# Side-chain changes in a nanobody against an McjB-like protein

The target was a Microcin J25-processing protein McjB C-terminal domain-containing protein from Turicibacter, possibly a single domain of it. The site spanned helices, a short loop and β-strands. All structures and effects on binding were computed, not measured.

Target: MPKLKVFIRLGLVKQWLLIRVFILSGIYRFKMLYLPFKYLKKQMGVAKSESKKEVPLSYYEEARSIRNIVLLVCKHTPWESKCLVQALLVQHFLKRKGIATTLYLGVNKDKQDHLMAHAWIRCGEMIVTGQYEKDHFIEVAKFSNESLI

Starting nanobody: EVQLVESGGGLVRAGGSLRLSCAASLRPFDDGFYYVGWFRQDPGKEREFVAAILLNVGITSYPDSVKGRFTISKDNARNAVYLQMNNLKPEDTAVYYCAVGNFGFFGEGDYRYWGQGTQVTVSS

Modelled complex:
Amino acid sequence: MPKLKVFIRLGLVKQWLLIRVFILSGIYRFKMLYLPFKYLKKQMGVAKSESKKEVPLSYYEEARSIRNIVLLVCKHTPWESKCLVQALLVQHFLKRKGIATTLYLGVNKDKQDHLMAHAWIRCGEMIVTGQYEKDHFIEVAKFSNESLI
Amino acid sequence: EVQLVESGGGLVRAGGSLRLSCAASLRPFDDGFYYVGWFRQDPGKEREFVAAILLNVGITSYPDSVKGRFTISKDNARNAVYLQMNNLKPEDTAVYYCAVGNFGFFGEGDYRYWGQGTQVTVSS
Repeated sequence: MPKLKVFIRLGLVKQWLLIRVFILSGIYRFKMLYLPFKYLKKQMGVAKSESKKEVPLSYYEEARSIRNIVLLVCKHTPWESKCLVQALLVQHFLKRKGIATTLYLGVNKDKQDHLMAHAWIRCGEMIVTGQYEKDHFIEVAKFSNESLI
Repeated sequence: EVQLVESGGGLVRAGGSLRLSCAASLRPFDDGFYYVGWFRQDPGKEREFVAAILLNVGITSYPDSVKGRFTISKDNARNAVYLQMNNLKPEDTAVYYCAVGNFGFFGEGDYRYWGQGTQVTVSS
């Protein structure tokens, strides 16, 4: 029970945030499984558009905080919460703070020549999630919500 | 939901050609970042990857066993994906399956919807 004790000792604001991330990860997983991709695409923002790379330092602090919470929660969901779910979560919570992002989709081949896809998300010059995998992928699409904030 | 229907299988002599077709019912392929893949399988063996195309950008992939002989392509007018198989060999004999997925599944190589398969038999 050490994880429950840590959760109880968090402040009410963080407890509520963890719960919201958990619930929304399931909603995004459901949308990925059962809805046409075009509906997720609308949510990602304006295609072929990028958010600003020069941003206040406070944006990076917010991005790191959201990244840590998203990665923590996604380790513990009973459904798969991988790169696209994580990027969508980061996008949602940074948007609520007025912070624009760019979500990227990339493709590559695995060792068996299967096509693989990856998603990563950028705030300013920081890749918030998906950084370590992105160098193995060729960008094929990008979406920004800068004009929607 | 997507239902996939394969066609174009049959019996052909070694060195011959076949074109397999995969059509989606209920909705078109092309509204998202969909992978369409072809796989083949003999009874009792694991499925073998044959070809894939990312519909939105046209990027394709093939294993060495079929590279240069097989070509995957998309026909937007007919909402279909084709596998052109040239210079067929007896070892290409298998049931061929069409499969579809999107980026939400594909960071991990998952195909969500599968067809029922079409038999390809290559005689020597």

Numbering is sequential along each chain, rather than following an antibody scheme.

## 1. I59L

Binding after I59L was predicted to be weaker. In CDR2, Ile59 had grazed target Val107, Leu115 and Val140. The leucine variant could not be placed reliably, leaving the cause unclear, and the starting design remained the running best.

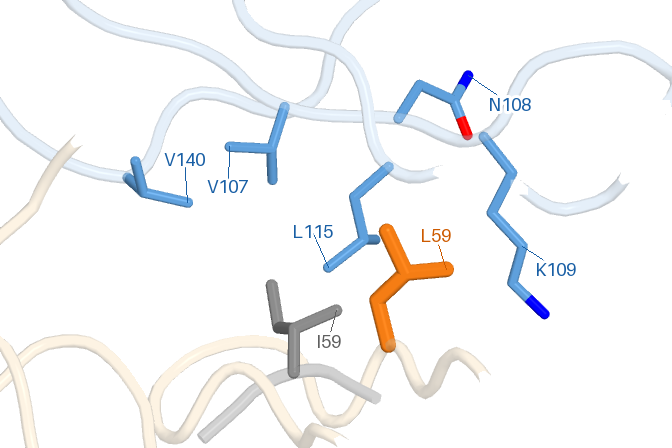
I59L near target Val107, Leu115 and Val140, with the old side chain gray, the new one orange and target residues blue. Only one of the repeated predictions is pictured each time, with dashes for its possible hydrogen bonds; only those that persist from model to model count as bonds in the text.

## 2. T60Q

The modelled interaction between the target and the T60Q variant was essentially unaffected. Both side chains at this CDR2 position only brushed target Lys109, so the longer amide apparently added nothing. Thr60 stayed.

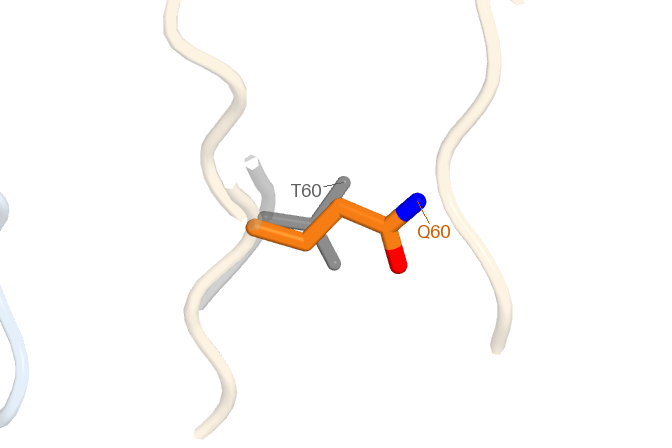
T60Q, with no target residue close enough to be drawn.

## 3. F105R

The predicted effect of F105R on affinity was detrimental. In CDR3, Phe105 had rested against target Leu33, whereas the variant had no dependable pose. A charged group probably suited this hydrophobic contact poorly, and the change was dropped.

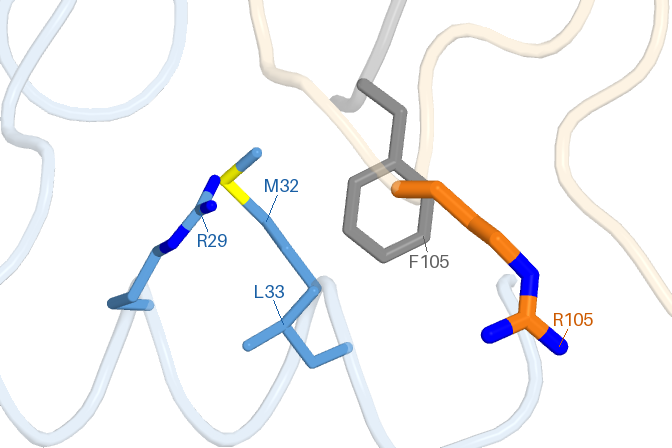
F105R beside target Arg29, Met32 and Leu33.

## 4. G104F+F105L

The G104F+F105L variant was set against the running best, and its computed binding was superior. Gly104 in CDR3 had made only glancing contacts, but Phe104 reached target Phe37, Leu40, Met44, Leu84 and Leu105. The binder's new Leu105 kept the contact with target Leu33, while its Phe33 and Phe103 lost some packing. Filling a hydrophobic recess plausibly helped, although neither change was tested alone here. Both were carried forward.

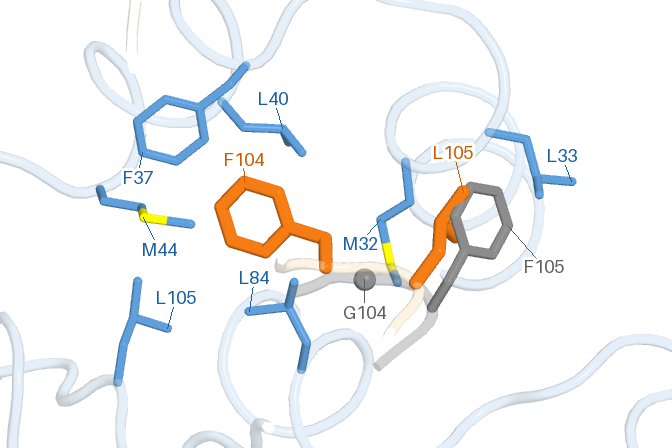
G104F+F105L among target Met32, Leu33, Phe37, Leu40, Met44, Leu84 and Leu105.

## 5. N56I+I59L

With N56I+I59L on the binder, predicted affinity increased relative to the running best. In CDR2, Ile56 met target Val140, where asparagine had made no lasting contact, and position 59 moved from target Val107 to Asn108 and Leu115. The pose shifted: the backbone of binder Tyr62 gained a hydrogen bond to target Asp113, while binder Phe49 and Ala52 lost contacts. Both changes were kept. Since I59L alone had fared worse, its effect probably depended on Ile56 or the altered CDR3.

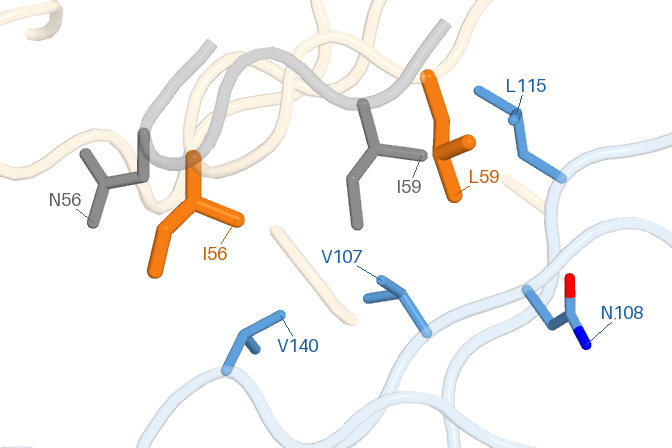
N56I+I59L with target Val107, Asn108, Leu115 and Val140.

## 6. I56F+F106Y

Binding after I56F+F106Y was modelled as weaker. Phe56 extended beyond target Val140 to Phe37, Leu105 and Ala141. In CDR3, however, Phe106 had lain along target Leu115, Met116 and Ala117, whereas Tyr106 merely skimmed Glu80. The pose moved, and binder Phe33 lost target Lys41 and Ala141. Either the bulkier ring at 56 or the hydroxyl at 106 may have disturbed the fit, and neither was kept.

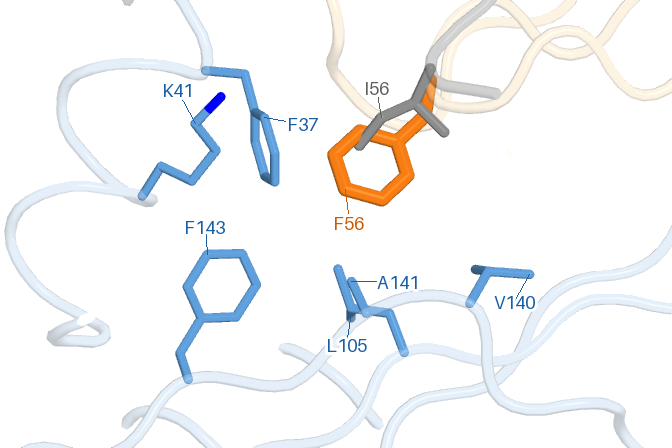
I56F near target Phe37, Leu105, Val140 and Ala141, with the old binder laid onto the new pose.

## 7. S61N+E108L

The predicted interaction between the target and the S61N+E108L variant suffered greatly. Ser61 in CDR2 had hydrogen-bonded to the backbone of target Asp113 and touched Leu115. Glu108 in CDR3 had formed a salt bridge with target Arg29, though close to the like-charged Glu80. No trustworthy pose emerged to show which change mattered, and both were discarded.

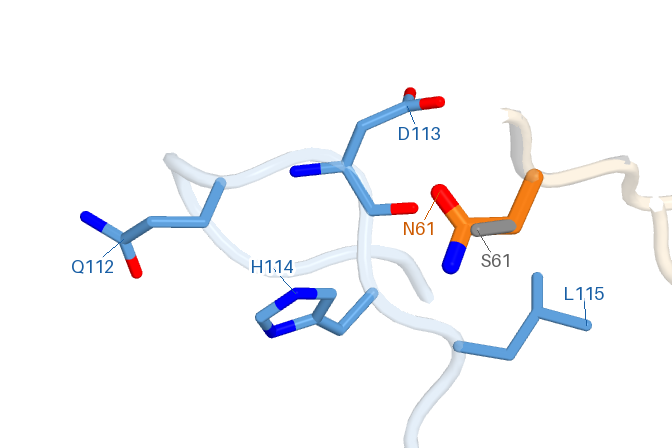
S61N near target Asp113, His114 and Leu115, with the variant laid onto the earlier design's pose.

## 8. S61E+F106W

The computed effect of S61E+F106W on affinity was strongly detrimental, and the variant's placement was uncertain. Glutamate at 61 might have been repelled by target Asp113, and tryptophan might have been too large for the strand surface at target Leu115 to Ala117. Neither was retained. Both pairs that replaced Ser61 had fared much worse, suggesting a need for its small hydroxyl side chain.

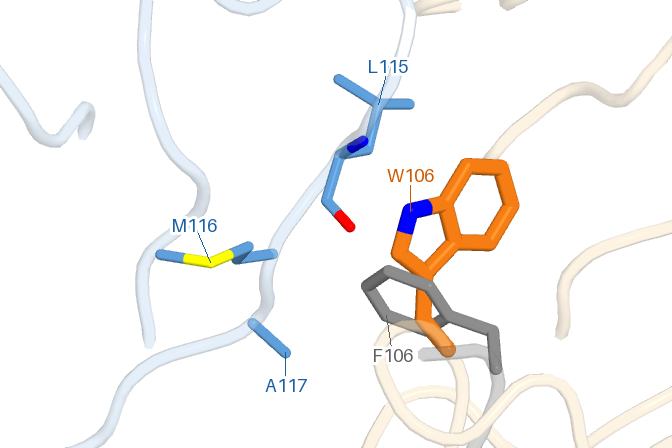
F106W beside target Leu115, Met116 and Ala117.

## 9. Y35F

Compared with the running best, the Y35F variant showed inferior predicted binding. Tyr35 in CDR1 had no persistent target contact in that design, while Phe35 touched target Leu115. Elsewhere, binder Tyr62 and Asn102 lost hydrogen bonds, and binder Asp64 approached the like-charged target Asp113. These indirect costs may have outweighed the new packing, and Tyr35 stayed.

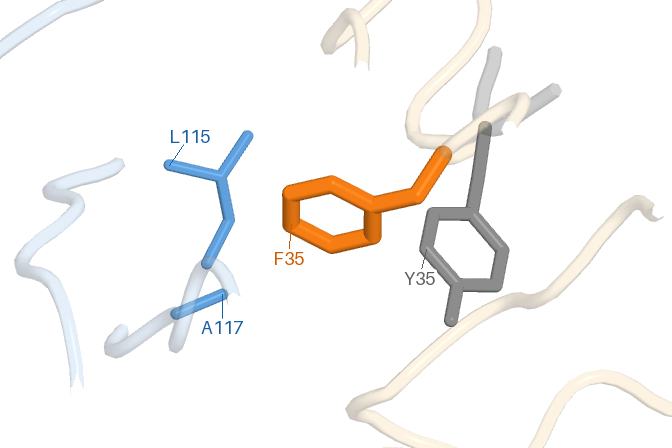
Y35F near target Leu115 and Ala117.

## 10. F104V

With F104V on the binder, modelled affinity decreased relative to the running best. Phe104 had nestled among target Met32, Phe37, Cys83, Leu84, Leu105 and Ala117 to Ala119, but valine reached only Leu105. Binder Asp31 also lost its salt bridge to target Lys41, and binder Asn102 its hydrogen bonds. This single change suggested that the recess needed bulk as well as hydrophobicity, and Phe104 was retained.

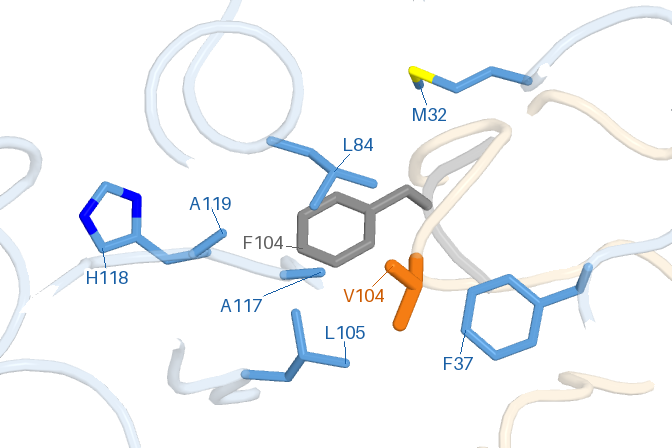
F104V among target Met32, Phe37, Leu84, Leu105 and Ala117 to Ala119.

## 11. Y34N+E108P

Binding after Y34N+E108P was predicted to be about the same. Tyr34 in CDR1 had only grazed target Pro36 and Phe37, and neither new residue held a stable contact. Proline removed both the attraction to target Arg29 and the repulsion from Glu80, which may have roughly cancelled. The pair was not adopted.

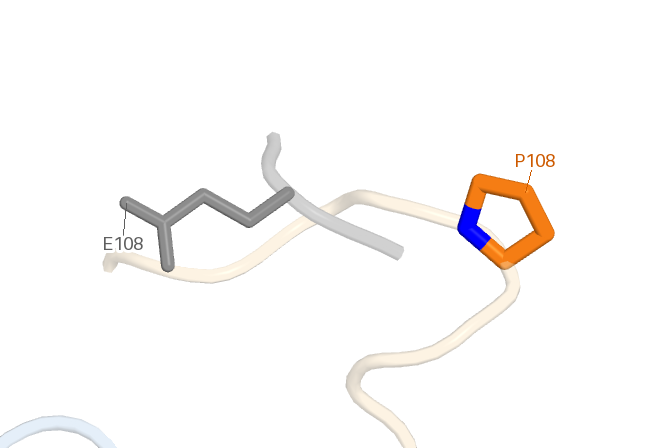
E108P, with the old binder laid onto the new pose and no target residue close enough to be drawn.

## 12. N102E

The computed interaction between the target and the N102E variant benefited. Asn102 in CDR3 had hydrogen-bonded to the backbone of target Met32 and Leu35. Glu102 instead lay against target Pro36 and bonded to the backbone of Phe37. A carboxylate is well suited to accepting a hydrogen bond from an exposed amide at the start of a helix, which may explain the gain. Glu102 was carried forward.

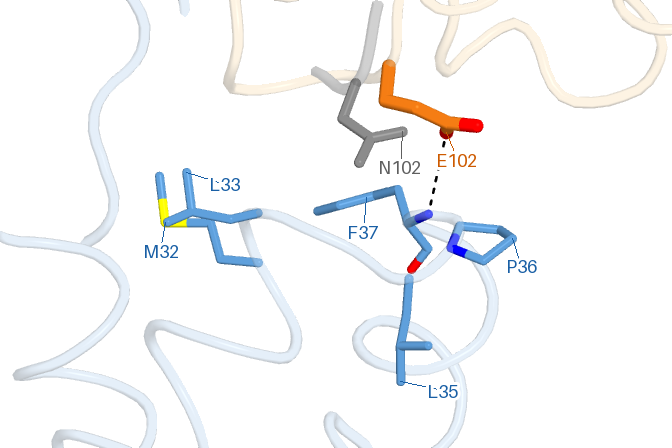
N102E beside target Met32, Leu35, Pro36 and Phe37.

## 13. V57N+F106M

The predicted effect of V57N+F106M on affinity was beneficial. Asn57 in CDR2 still touched target Val140, and Met106 covered target Leu115 to Ala117 as phenylalanine had. A flexible methionine may have fitted the strand better, but the unchanged contacts did not explain the gain. Both changes entered the running best.

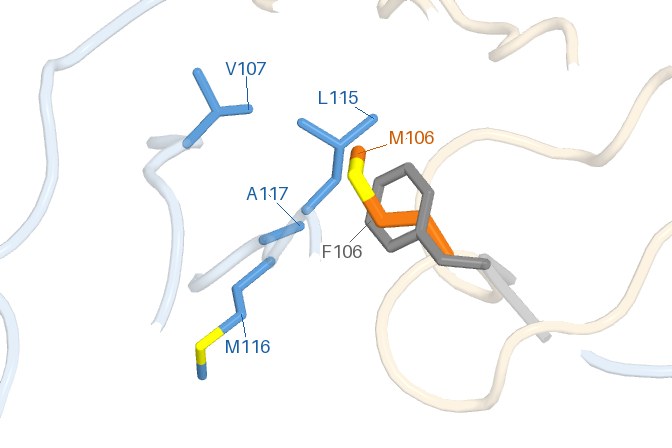
F106M with target Val107, Leu115, Met116 and Ala117.

## 14. M106L+E108P

Set against the running best, the M106L+E108P variant was practically indistinguishable in predicted binding. Leu106 kept target Leu115 and Met116 but lost Ala117, and Pro108 again gave up the bridge to target Arg29. That bridge thus appeared dispensable, and leucine tolerable at 106. The running best was unchanged.

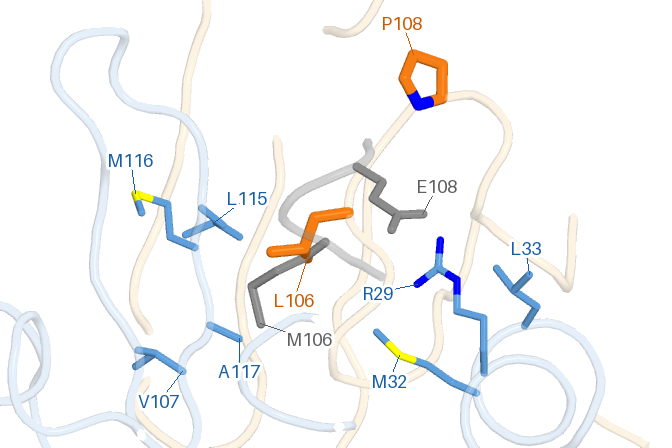
M106L+E108P with target Arg29, Leu33, Leu115, Met116 and Ala117.

## 15. Y35R

With Y35R on the binder, computed affinity increased relative to the running best. Arg35 leaned against target Leu115, which tyrosine had not steadily reached. Binder Leu54 gained target Leu115 and binder Leu59 gained Val107, while binder Phe103 lost Ala117. Phe35 had also touched Leu115 yet fared worse, so the benefit may have come from the neighbouring CDR2 packing. Arg35 was kept.

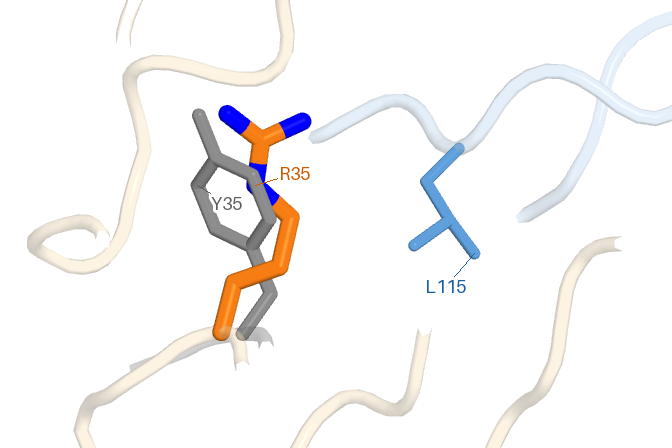
Y35R beside target Leu115.

## 16. L59I+F103N

Binding after L59I+F103N was predicted to be far weaker. Ile59 lost target Val107 but retained Asn108, Lys109 and Leu115. In CDR3, Asn103 kept target Phe37 and hydrogen-bonded to the Met32 backbone, but gave up Leu105 and Val107. Binder Glu102 also lost its hydrogen bond, and binder Phe104 parted from target Met32 and Cys83. Removing an aromatic ring from this hydrophobic cluster was a likely cause, although it was not isolated. Both changes were dropped.

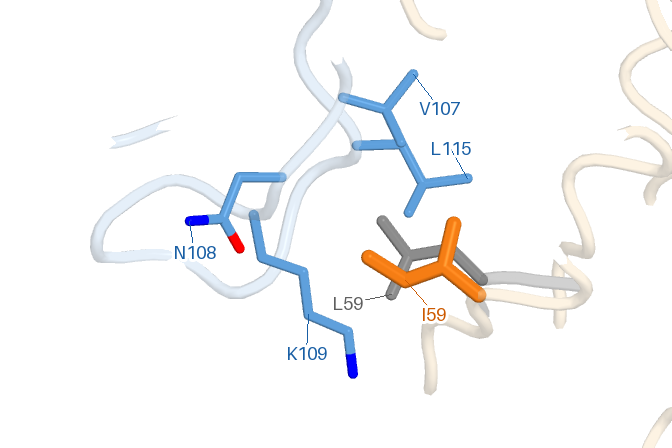
L59I with target Val107, Asn108, Lys109 and Leu115.

## 17. L54F+L105F

The modelled interaction between the target and the L54F+L105F variant suffered. In CDR2, Phe54 added target Met116 and Ala117 to the Val107 and Leu115 contacts of leucine. Binder Leu105 had touched target Met32 and Leu33, but Phe105 made no consistent contact. Binder Arg35 lost target Leu115, and binder Phe104 lost Cys83 and Ala119. The larger rings may have crowded their neighbours, and neither was kept.

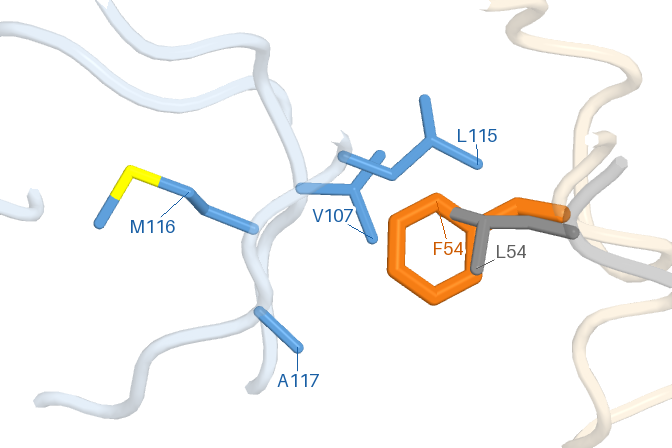
L54F with target Val107, Leu115, Met116 and Ala117.

## Final design and target preferences

The best design came from trial 15 and carried Y35R+N56I+V57N+I59L+N102E+G104F+F105L+F106M. Its interface was modelled with confidence, and its predicted binding was far stronger than at the start.

Final nanobody: EVQLVESGGGLVRAGGSLRLSCAASLRPFDDGFYRVGWFRQDPGKEREFVAAILLINGLTSYPDSVKGRFTISKDNARNAVYLQMNNLKPEDTAVYYCAVGEFFLMGEGDYRYWGQGTQVTVSS

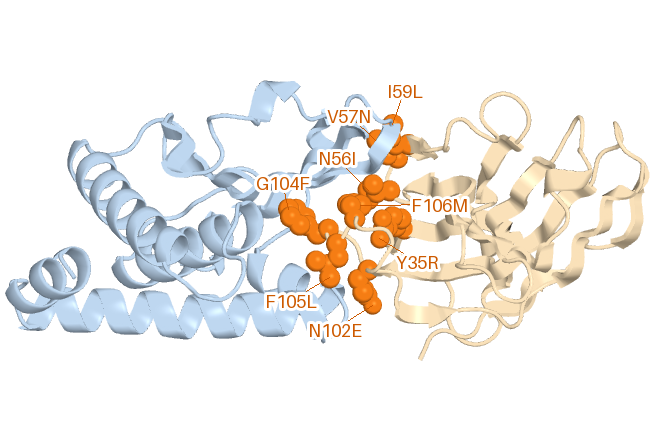
The final complex, with the target pale blue, the binder pale orange and side chains that differ from the start as orange spheres.

The predictions favored a hydrophobic CDR3 core. Binder Phe104 filled the recess between target Met32, Leu84, Leu105 and Ala119, with Phe103 alongside against target Phe37 and Val107. Flanking them, the favored designs had leucine at 105 facing target Leu33, and methionine or leucine at 106 facing target Leu115 and Met116.

Around this core, the models favored binder Glu102 at the backbone of target Phe37, Arg35 at target Leu115, and small, polar Ser61 at the backbone of target Asp113. Aliphatic Leu54, Ile56 and Leu59 covered the target's strands, although the value of Leu59 depended on context. Binder positions 34, 60 and 108 appeared tolerant of the replacements Asn, Gln and Pro, respectively.

The predictions argued against a small residue at 104, arginine at 105 and phenylalanine at 35. On the less certain evidence of paired changes, they also disfavored a polar residue at 103, larger residues at 61, and added aromatic bulk at 54, 56, 105 or 106.